# An antibody Fv against a bacterial peptidylprolyl isomerase

The site on this bacterial peptidylprolyl isomerase posed a mixed chemical problem. A largely hydrophobic pocket lay beside exposed loops bearing charges of both signs, so a binder had to bury nonpolar surface while satisfying polar groups nearby.

Target sequence: MSQVRASHILLMYKGSMRSTATRSKDEALQQITDLKSQIDSGADFADLARKHSDCPSSRSGGDLGSFGKGQMVKPFEDATYSMEVGHTSGIVETDFGYHLIQRTG

Starting Fv: VH: EVQLVESGGGLVQPGGSLRLSCAASGFTLSDYIIHWVRQAPGKGLEWVASIKSSLGSTSYADSVKGRFTISADTSKNTAYLQMNSLRAEDTAVYYCARESRTKDYFDFDYWGQGTLVTVSS VL: DIQMTQSPSSLSASVGDRVTITCRASQSIYIELAWYQQKPGKAPKLLIYSATTLQSGVPSRFSGSRSGTDFTLTISSLQPEDFATYYCQQSKWLSPGRITFGQGTKVEIK

This is the structural model for those sequences.
């Protein structure tokens, strides 16, 4: 199975998997939508990840490194494998919250 | 005070069943991921199963998949491990543990004292 | 799954000794590693999380470090209450329930 590489921005909400966030699900959706708009307007993905992402990978600009199939939750895996290197996904929902995913390899 | 108390262990024959309980106090069980971890006599720790009851999410180790079922009753603030088709290698002390909700999501901050399950003919 | 190779499996030491225990992850887990202490007949107790962060109430003689996929637990000056078995544990953050423990290191009095 081929490996892929990705970075992501995650906004969690109260009650999502492993969440300590206090924002509601609706607030998380609105906020991730705003981040998507900023990226589409040329904002730096890694800088937004460092500033806003709730994942520990925020410390590395959202970089998750390389992974293969079966190593991430299914919606995340499917989104990453379905897009070209260098592209950023639409909003992807998992049990953890809302993601923007950038395939980097 | 956060506490987890396991119960339901005992002696059972191969092929038999047991249901373990993990009664939680001092926190709302559905706010956390609850894990079962077992330790065979003289051996190391082995993760068995996890539940996030508020999301209906469960996970199982390959060694127990299809035989064990983790569940929760939020009205009783209690998690359960239904163990079916028990084998000698399932003999262990079974701990329930709470996954911390700190920024670093990999640690079990509270453990019960364990309940012994012995599978022997 | 990520395998955790813990070494040594046992060691003998005297009170006051510096003790070092190592876990190696089979692939990158960044800082997603915890250390536990377990005394006979007792549940494990969390010592260190996020590879280097000391849990509240744990003595400062315990420390953790990381170099790539190698993780180290150090006891700077061993005390009588530190004779126990120590385990490392990993969990990938986006794959809950893929938890693995090292095989353990038994620290015995010399």
């Amino acid at each position: 199975m081929s490996q892929v590489r990705a970075s992501h921005i995650l906004l969690m909400y109260k009650g999502s998997m492993r969440s300590t966030a206090t924002r509601s699900k609706d607030e998380a959706l609105q906020q991730i939508t705003d981040l998507k708009s900023q990226i589409d307007s040329g904002a730096d993905f890694a800088d937004l990840a460092r500033k806003h992402s709730d994942c520990p990978s925020s410390r590395s600009g959202g970089d998750l490194g390389s992974f293969g199939k079966g190593q991430m939750v299914k919606p995340f895996e499917d989104a990453t494998y379905s897009m070209e290197v260098g592209h950023t996904s639409g909003i992807v929902e998992t049990d953890f919250g809302y993601h923007l995913i950038q395939r980097t390899g | 005070e956060v506490q987890l108390v396991e119960s339901g262990g005992g002696l059972v024959q191969p092929g038999g069943s047991l249901r373990l309980s993990c009664a939680a106090s001092g926190f709302t069980l559905s706010d956390y991921i609850i894990h079962w971890v077992r330790q065979a006599p003289g051996k190391g720790l082995e993760w068995v199963a996890s539940i996030k009851s508020s999301l209906g999410s469960t996970s199982y180790a390959d060694s127990v998949k299809g035989r064990f079922t983790i569940s929760a009753d939020t009205s009783k603030n209690t998690a359960y491990l239904q163990m079916n088709s028990l084998r000698a290698e399932d003999t262990a002390v079974y701990y329930c543990a709470r996954e911390s909700r700190t920024k670093d999501y990999f640690d079990f901050d509270y453990w019960g004292q364990g309940t012994l399950v012995t599978v022997s003919s | 799954d990520i395998q955790m190779t813990q070494s040594p499996s046992s060691l003998s030491a005297s009170v006051g000794d510096r003790v070092t225990i190592t876990c190696r992850a089979s692939q990158s887990i960044y800082i997603e590693l915890a250390w536990y202490q377990q005394k006979p007949g007792k549940a494990p107790k969390l010592l260190i999380y996020s590879a280097t962060t000391l849990q509240s109430g744990v003595p400062s003689r315990f420390s953790g470090s990381r170099s790539g996929t190698d993780f180290t637990l150090t006891i700077s000056s061993l005390q009588p209450e530190d004779f126990a078995t120590y385990y490392c544990q990993q969990s990938k953050w986006l794959s809950p329930g893929r938890i693995t423990f090292g095989q353990g290191t038994k620290v015995e009095i010399k």

All structures were modeled, and every effect on binding is a prediction drawn from them rather than a measurement. Each candidate was built on the baseline, the best design up to that point, and compared with it. HC and LC mark the antibody's heavy and light chains, each numbered sequentially; residues without either label belong to the target.

## CDR-H2 and CDR-L3

The first candidate combined HC Ser57Glu with LC Gly97Pro and was predicted to destabilize the complex. HC Ser57 had hydrogen-bonded to Asp95, while LC Gly97 had no consistent contact. The candidate could not be placed reliably, so any explanation is tentative: glutamate may have repelled Asp95, or proline may have strained CDR-L3.

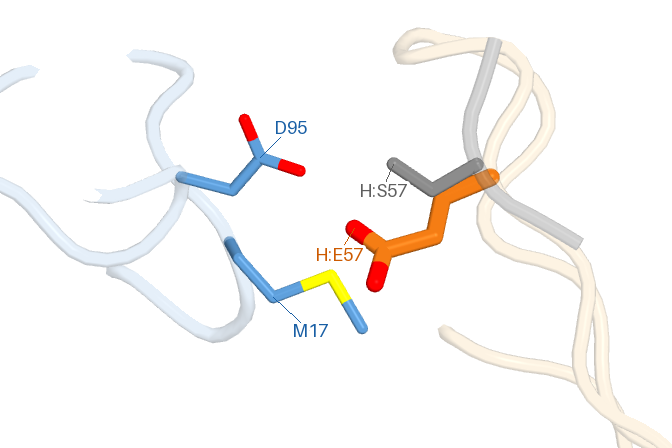
HC Ser57Glu near Met17 and Asp95, with the old side chain gray, the new one orange and target residues blue. The close-ups each come from a single predicted structure, whose polar contacts are dashed; the discussion ignores those that don't recur across predictions.

LC Trp93Phe left predicted stability essentially unchanged and was not kept. Like tryptophan, phenylalanine lay against Leu10, Met12, Cys55, Pro56 and target Phe96, with a backbone hydrogen bond to Arg18. It added packing on Arg18, while HC Leu55 lost Ser16. The smaller ring apparently sufficed.

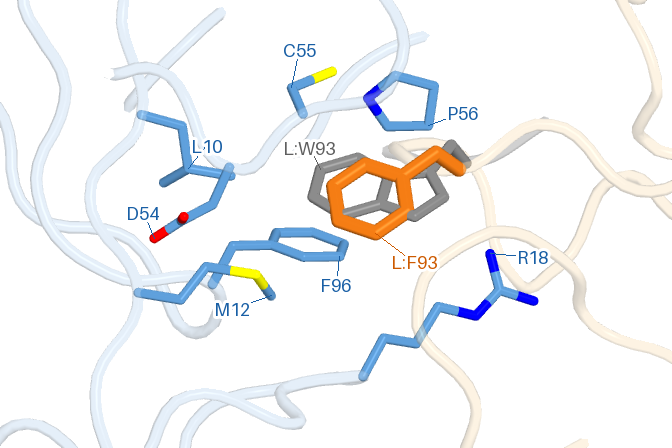
LC Trp93Phe among Leu10, Met12, Arg18, Cys55, Pro56 and target Phe96.

LC Pro96Phe was predicted to stabilize the complex greatly and became the baseline. Proline had touched Met17 and target Phe96; phenylalanine kept only Met17. Hydrogen bonding to Arg18 shifted from LC Ser91 and LC Lys92 to the LC Ser95 backbone. LC Ile2 reached Gln71 and LC Gln27 bonded to Gln3, though HC Leu55 lost Ser16. Removing proline's constraint may have let the light chain settle more favorably.

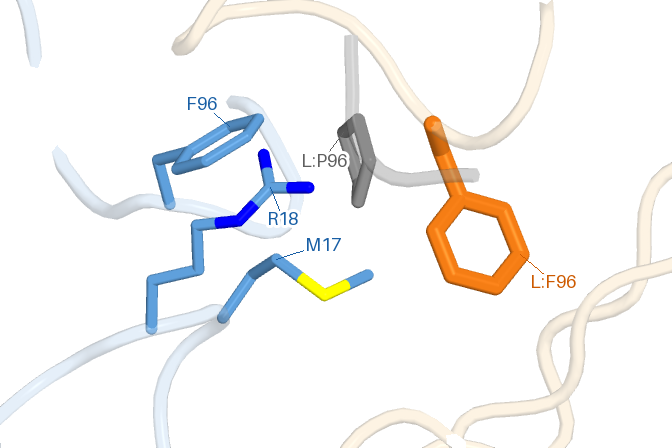
LC Pro96Phe beside Met17, Arg18 and target Phe96.

Repeated on this baseline, LC Trp93Phe was predicted to stabilize the complex and was carried forward. The ring retained Met12, Arg18, Cys55 and Pro56 but gave up Leu10 and target Phe96. LC Tyr30 gained packing on Ser60, and HC Asp104 lost its salt bridge to Arg59. These contacts did not explain the gain, but the mutation's value evidently depended on its neighbors.

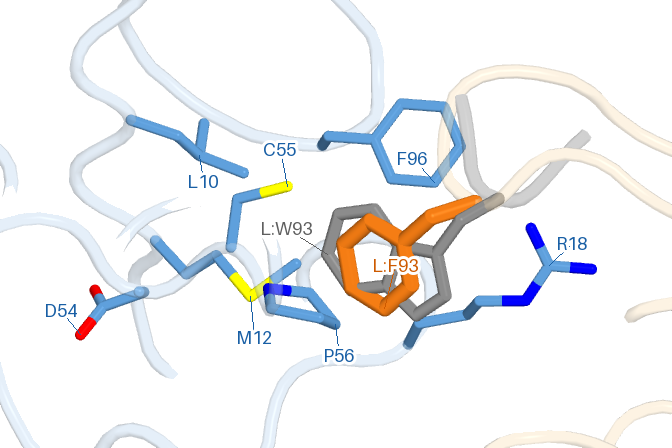
LC Trp93Phe with Leu10, Met12, Arg18, Cys55, Pro56 and target Phe96.

For LC Leu94Trp, the prediction was a strongly destabilized complex. Leucine had nestled among His8, Leu64, Met72, Phe76, Phe96 and His99 of the pocket, its backbone bonded to that of Val73. Tryptophan reached Leu10 and Cys55 but lost Phe76 and that bond, and contacts with Gln3, Ser60 and Gln71 disappeared elsewhere. The bulky indole probably changed how the loop was seated.

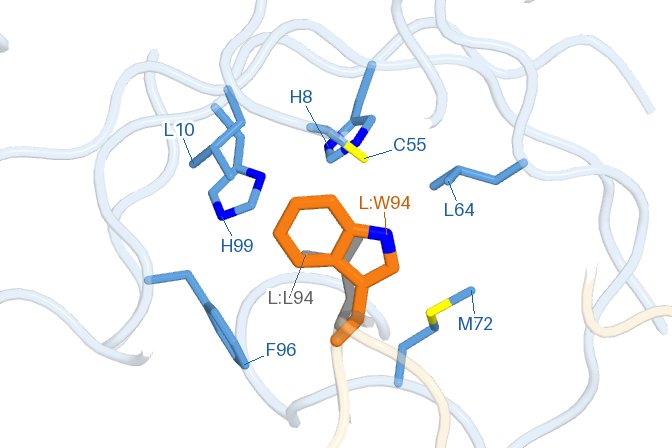
LC Leu94Trp among His8, Leu10, Cys55, Leu64, Met72, His99 and target Phe96.

LC Arg98His made no appreciable difference to predicted stability, and arginine stayed. Its hydrogen bond to the Gly70 backbone vanished with the shorter histidine, as did LC Tyr30's packing on Ser60, suggesting that neither contributed much.

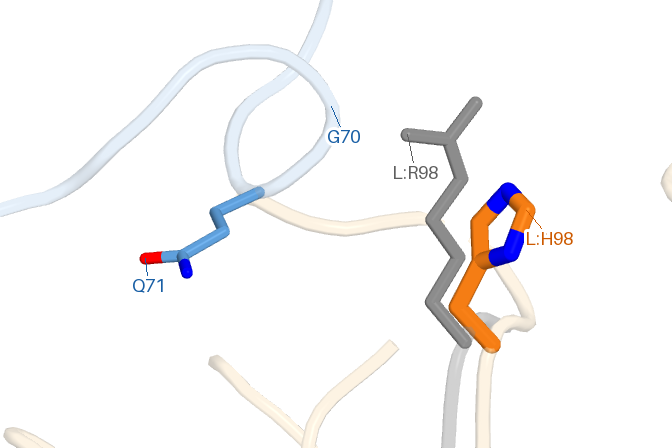
LC Arg98His near Gly70 and Gln71.

## The Arg18 loop, the pocket and its rim

HC Glu99Tyr was predicted to destabilize the complex severely. A salt bridge to Arg18 gave way to packing alone. LC Ser91 gained a hydrogen bond to Arg18, but HC Ile33 and HC Phe106 lost their hold on it, and LC Tyr30 stopped packing on Ser60. The enclosed arginine probably needed a countercharge.

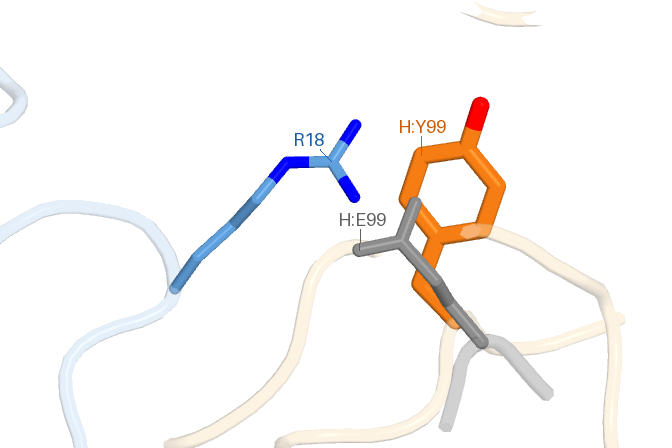
HC Glu99Tyr beside Arg18.

Together, LC Gln27His and LC Leu94Phe brought a large predicted destabilization. Histidine preserved glutamine's hydrogen bond to Gln71 but not to Gln3. Phenylalanine lost Leu64 and packed against Val73 instead of bonding to its backbone. LC Ile2 and LC Tyr30 also lost contact. Poor pocket fit was plausible, though the mutations' effects could not be separated.

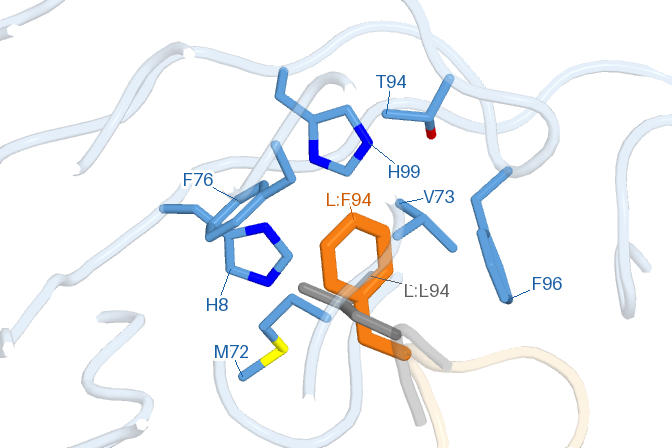
LC Leu94Phe among His8, Met72, Val73, Phe76, His99 and target Phe96.

A sharply destabilized complex was predicted for HC Leu55Tyr. Tyrosine kept leucine's packing on Met17 and added Asp95, so the contacts offered no clear cause. The ring may have crowded the site or shielded Asp95 from water without compensation.

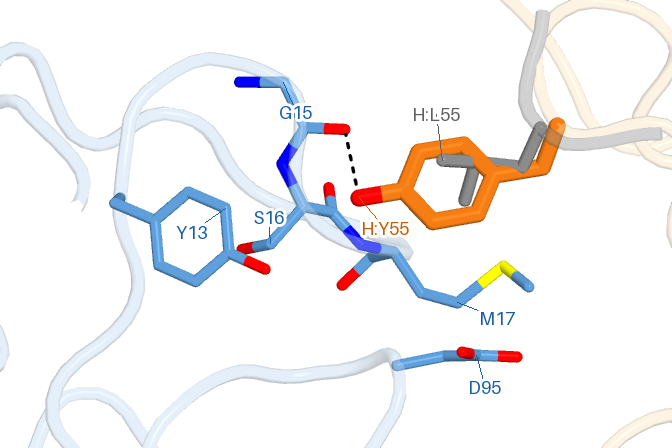
HC Leu55Tyr near Ser16, Met17 and Asp95.

LC Ser50Gly was predicted to destabilize the complex. Serine had only grazed Arg59, and glycine made no lasting contact. LC Phe93 regained target Phe96, but LC Gln27 lost Gln3 and LC Tyr30 lost Ser60. Greater flexibility in CDR-L2 may have unsettled neighboring CDR-L1.

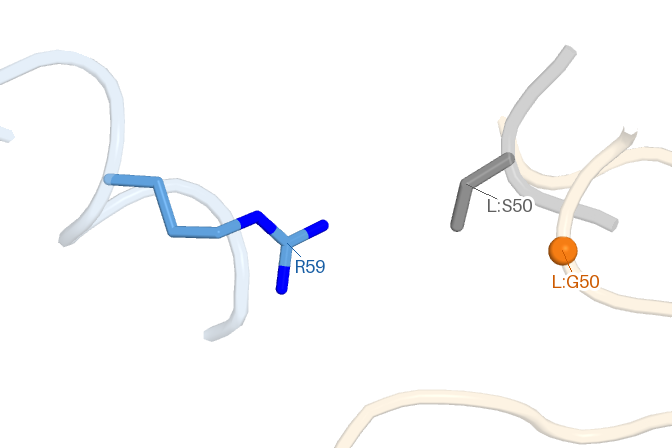
LC Ser50Gly near Arg59.

With LC Ser95Tyr, the complex was predicted to be destabilized. The backbone bond to Arg18 survived, and the ring added packing on Gln71 and Met72. However, LC Ile2 and LC Lys92 lost those same residues, and LC Tyr30 lost its bond to Ser60. Tyrosine seemed to displace existing partners.

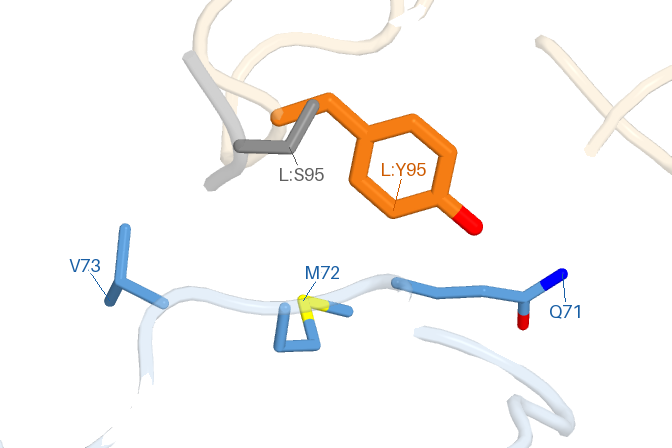
LC Ser95Tyr beside Gln71, Met72 and Val73.

## Charged edges and the surrounding loops

HC Ser57Lys, paired with HC Asp107Tyr, was predicted to stabilize the complex, and both joined the baseline. Where serine had by now only brushed Met17 and Asp95, lysine packed against both and formed a salt bridge with Asp95. HC position 107 had no stable contact before or after. Nearby, HC Asp104 recovered its bridge to Arg59, and HC Tyr105 engaged Pro56 and the backbone of target Ser57. LC Tyr30's packing on Ser60 and LC Arg98's bond to Gly70 were lost. Charge pairing and an adjusted CDR-H3 could each have helped; neither mutation was tested alone.

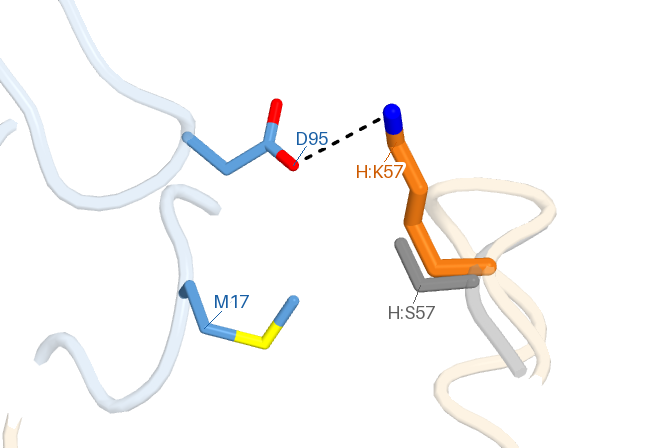
HC Ser57Lys beside Met17 and Asp95.

LC Phe93Tyr was predicted to be neutral, so phenylalanine remained. Packing on Met12, Arg18, Cys55 and Pro56 persisted, along with the backbone bond to Arg18. The hydroxyl appeared to be tolerated without finding a partner.

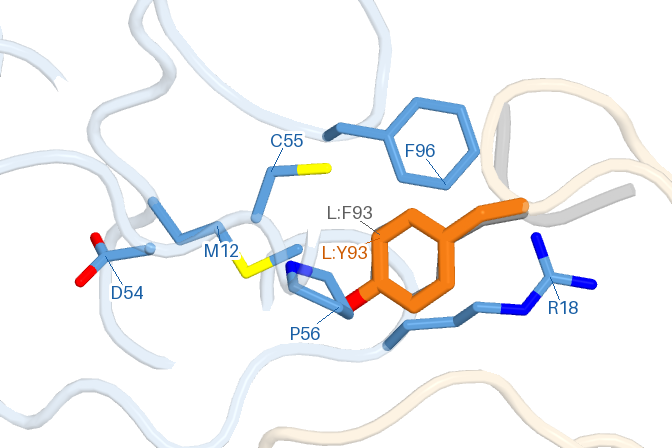
LC Phe93Tyr among Met12, Arg18, Cys55 and Pro56.

Predicted stability held steady with LC Ser28Gly, which was not adopted. Serine had skimmed Gln3, Ser66 and Gln71, and glycine skimmed only Ser66. These glancing contacts probably mattered little.

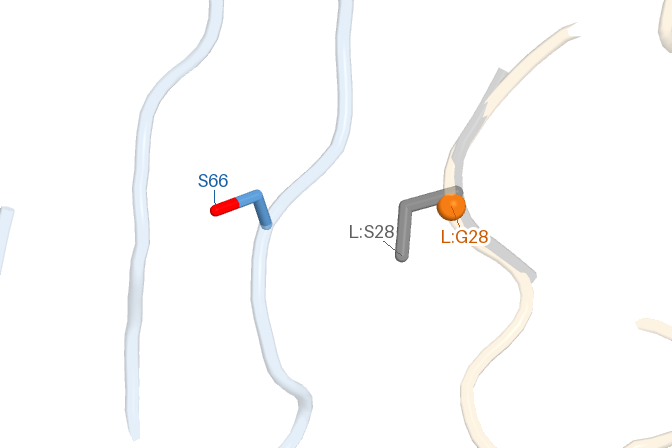
LC Ser28Gly near Ser66.

The combination of HC Phe106Met and LC Leu94Phe was predicted to destabilize the complex markedly. Methionine only grazed Arg18, which the HC ring had packed against. In the pocket, phenylalanine kept the Val73 bond and touched His99 but lost Leu64 and Phe76. LC Gln27 and LC Lys92 also lost packing on Gln71 and Met72, respectively. Either mutation could have been responsible.

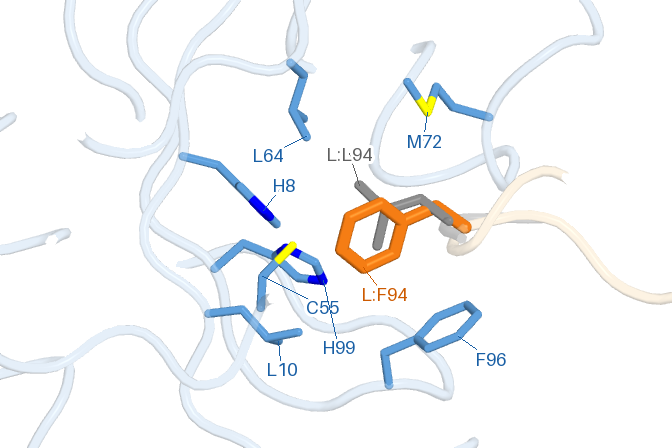
LC Leu94Phe among His8, Leu64, Met72, His99 and target Phe96.

HC Arg101Tyr was predicted to leave the complex heavily destabilized. Arginine's hydrogen bond to the Ser19 backbone was exchanged for packing on Arg18, Ser19 and Thr20. HC Tyr105 lost Pro56 and target Ser57, and LC Gln27 stopped packing on Gln71. Ring contact apparently could not replace a long, flexible hydrogen-bond donor.

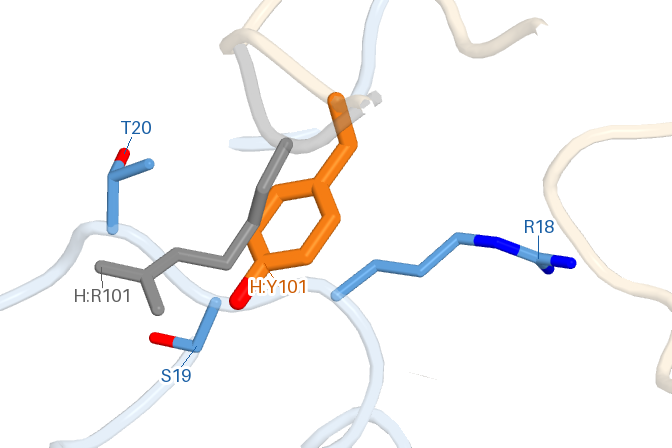
HC Arg101Tyr beside Arg18, Ser19 and Thr20.

## The interface as a whole

The best design carried HC Ser57Lys, HC Asp107Tyr, LC Trp93Phe and LC Pro96Phe. Its interface was modeled with confidence, and its complex was predicted to be far more stable than the starting one.

Final Fv: VH: EVQLVESGGGLVQPGGSLRLSCAASGFTLSDYIIHWVRQAPGKGLEWVASIKSSLGKTSYADSVKGRFTISADTSKNTAYLQMNSLRAEDTAVYYCARESRTKDYFYFDYWGQGTLVTVSS VL: DIQMTQSPSSLSASVGDRVTITCRASQSIYIELAWYQQKPGKAPKLLIYSATTLQSGVPSRFSGSRSGTDFTLTISSLQPEDFATYYCQQSKFLSFGRITFGQGTKVEIK

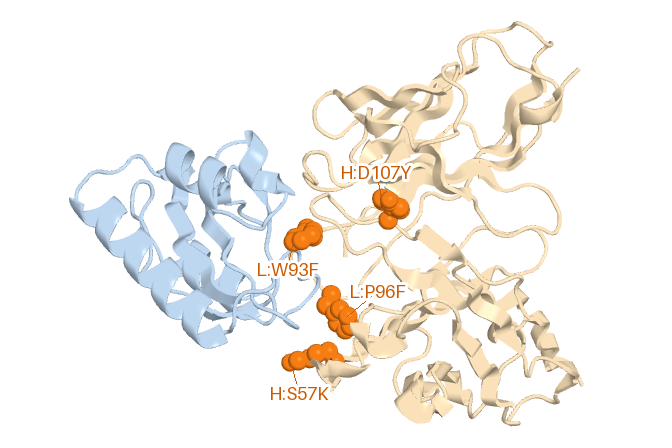
The final complex, with the target pale blue, the binder pale orange and the mutated side chains as orange spheres.

The predictions favored a compact, branched leucine at LC 94 in the pocket, flanked by phenylalanine or tyrosine at LC 93, a small serine at LC 95, and phenylalanine rather than proline at LC 96. Around the Arg18 loop, they favored glutamate at HC 99 as a countercharge, arginine at HC 101 for the Ser19 backbone, and leucine at HC 55 against Met17. Lysine at HC 57 facing Asp95 and phenylalanine at HC 106 against Arg18 were supported only by paired mutations.

They disfavored aromatics at LC 94, although only tryptophan was tested alone, as well as glycine at LC 50 and tyrosine at HC 55, HC 99, HC 101 or LC 95. Extra packing was no predicted benefit when it came at the cost of a charge pair, a bond to the target's backbone or a neighbor's place.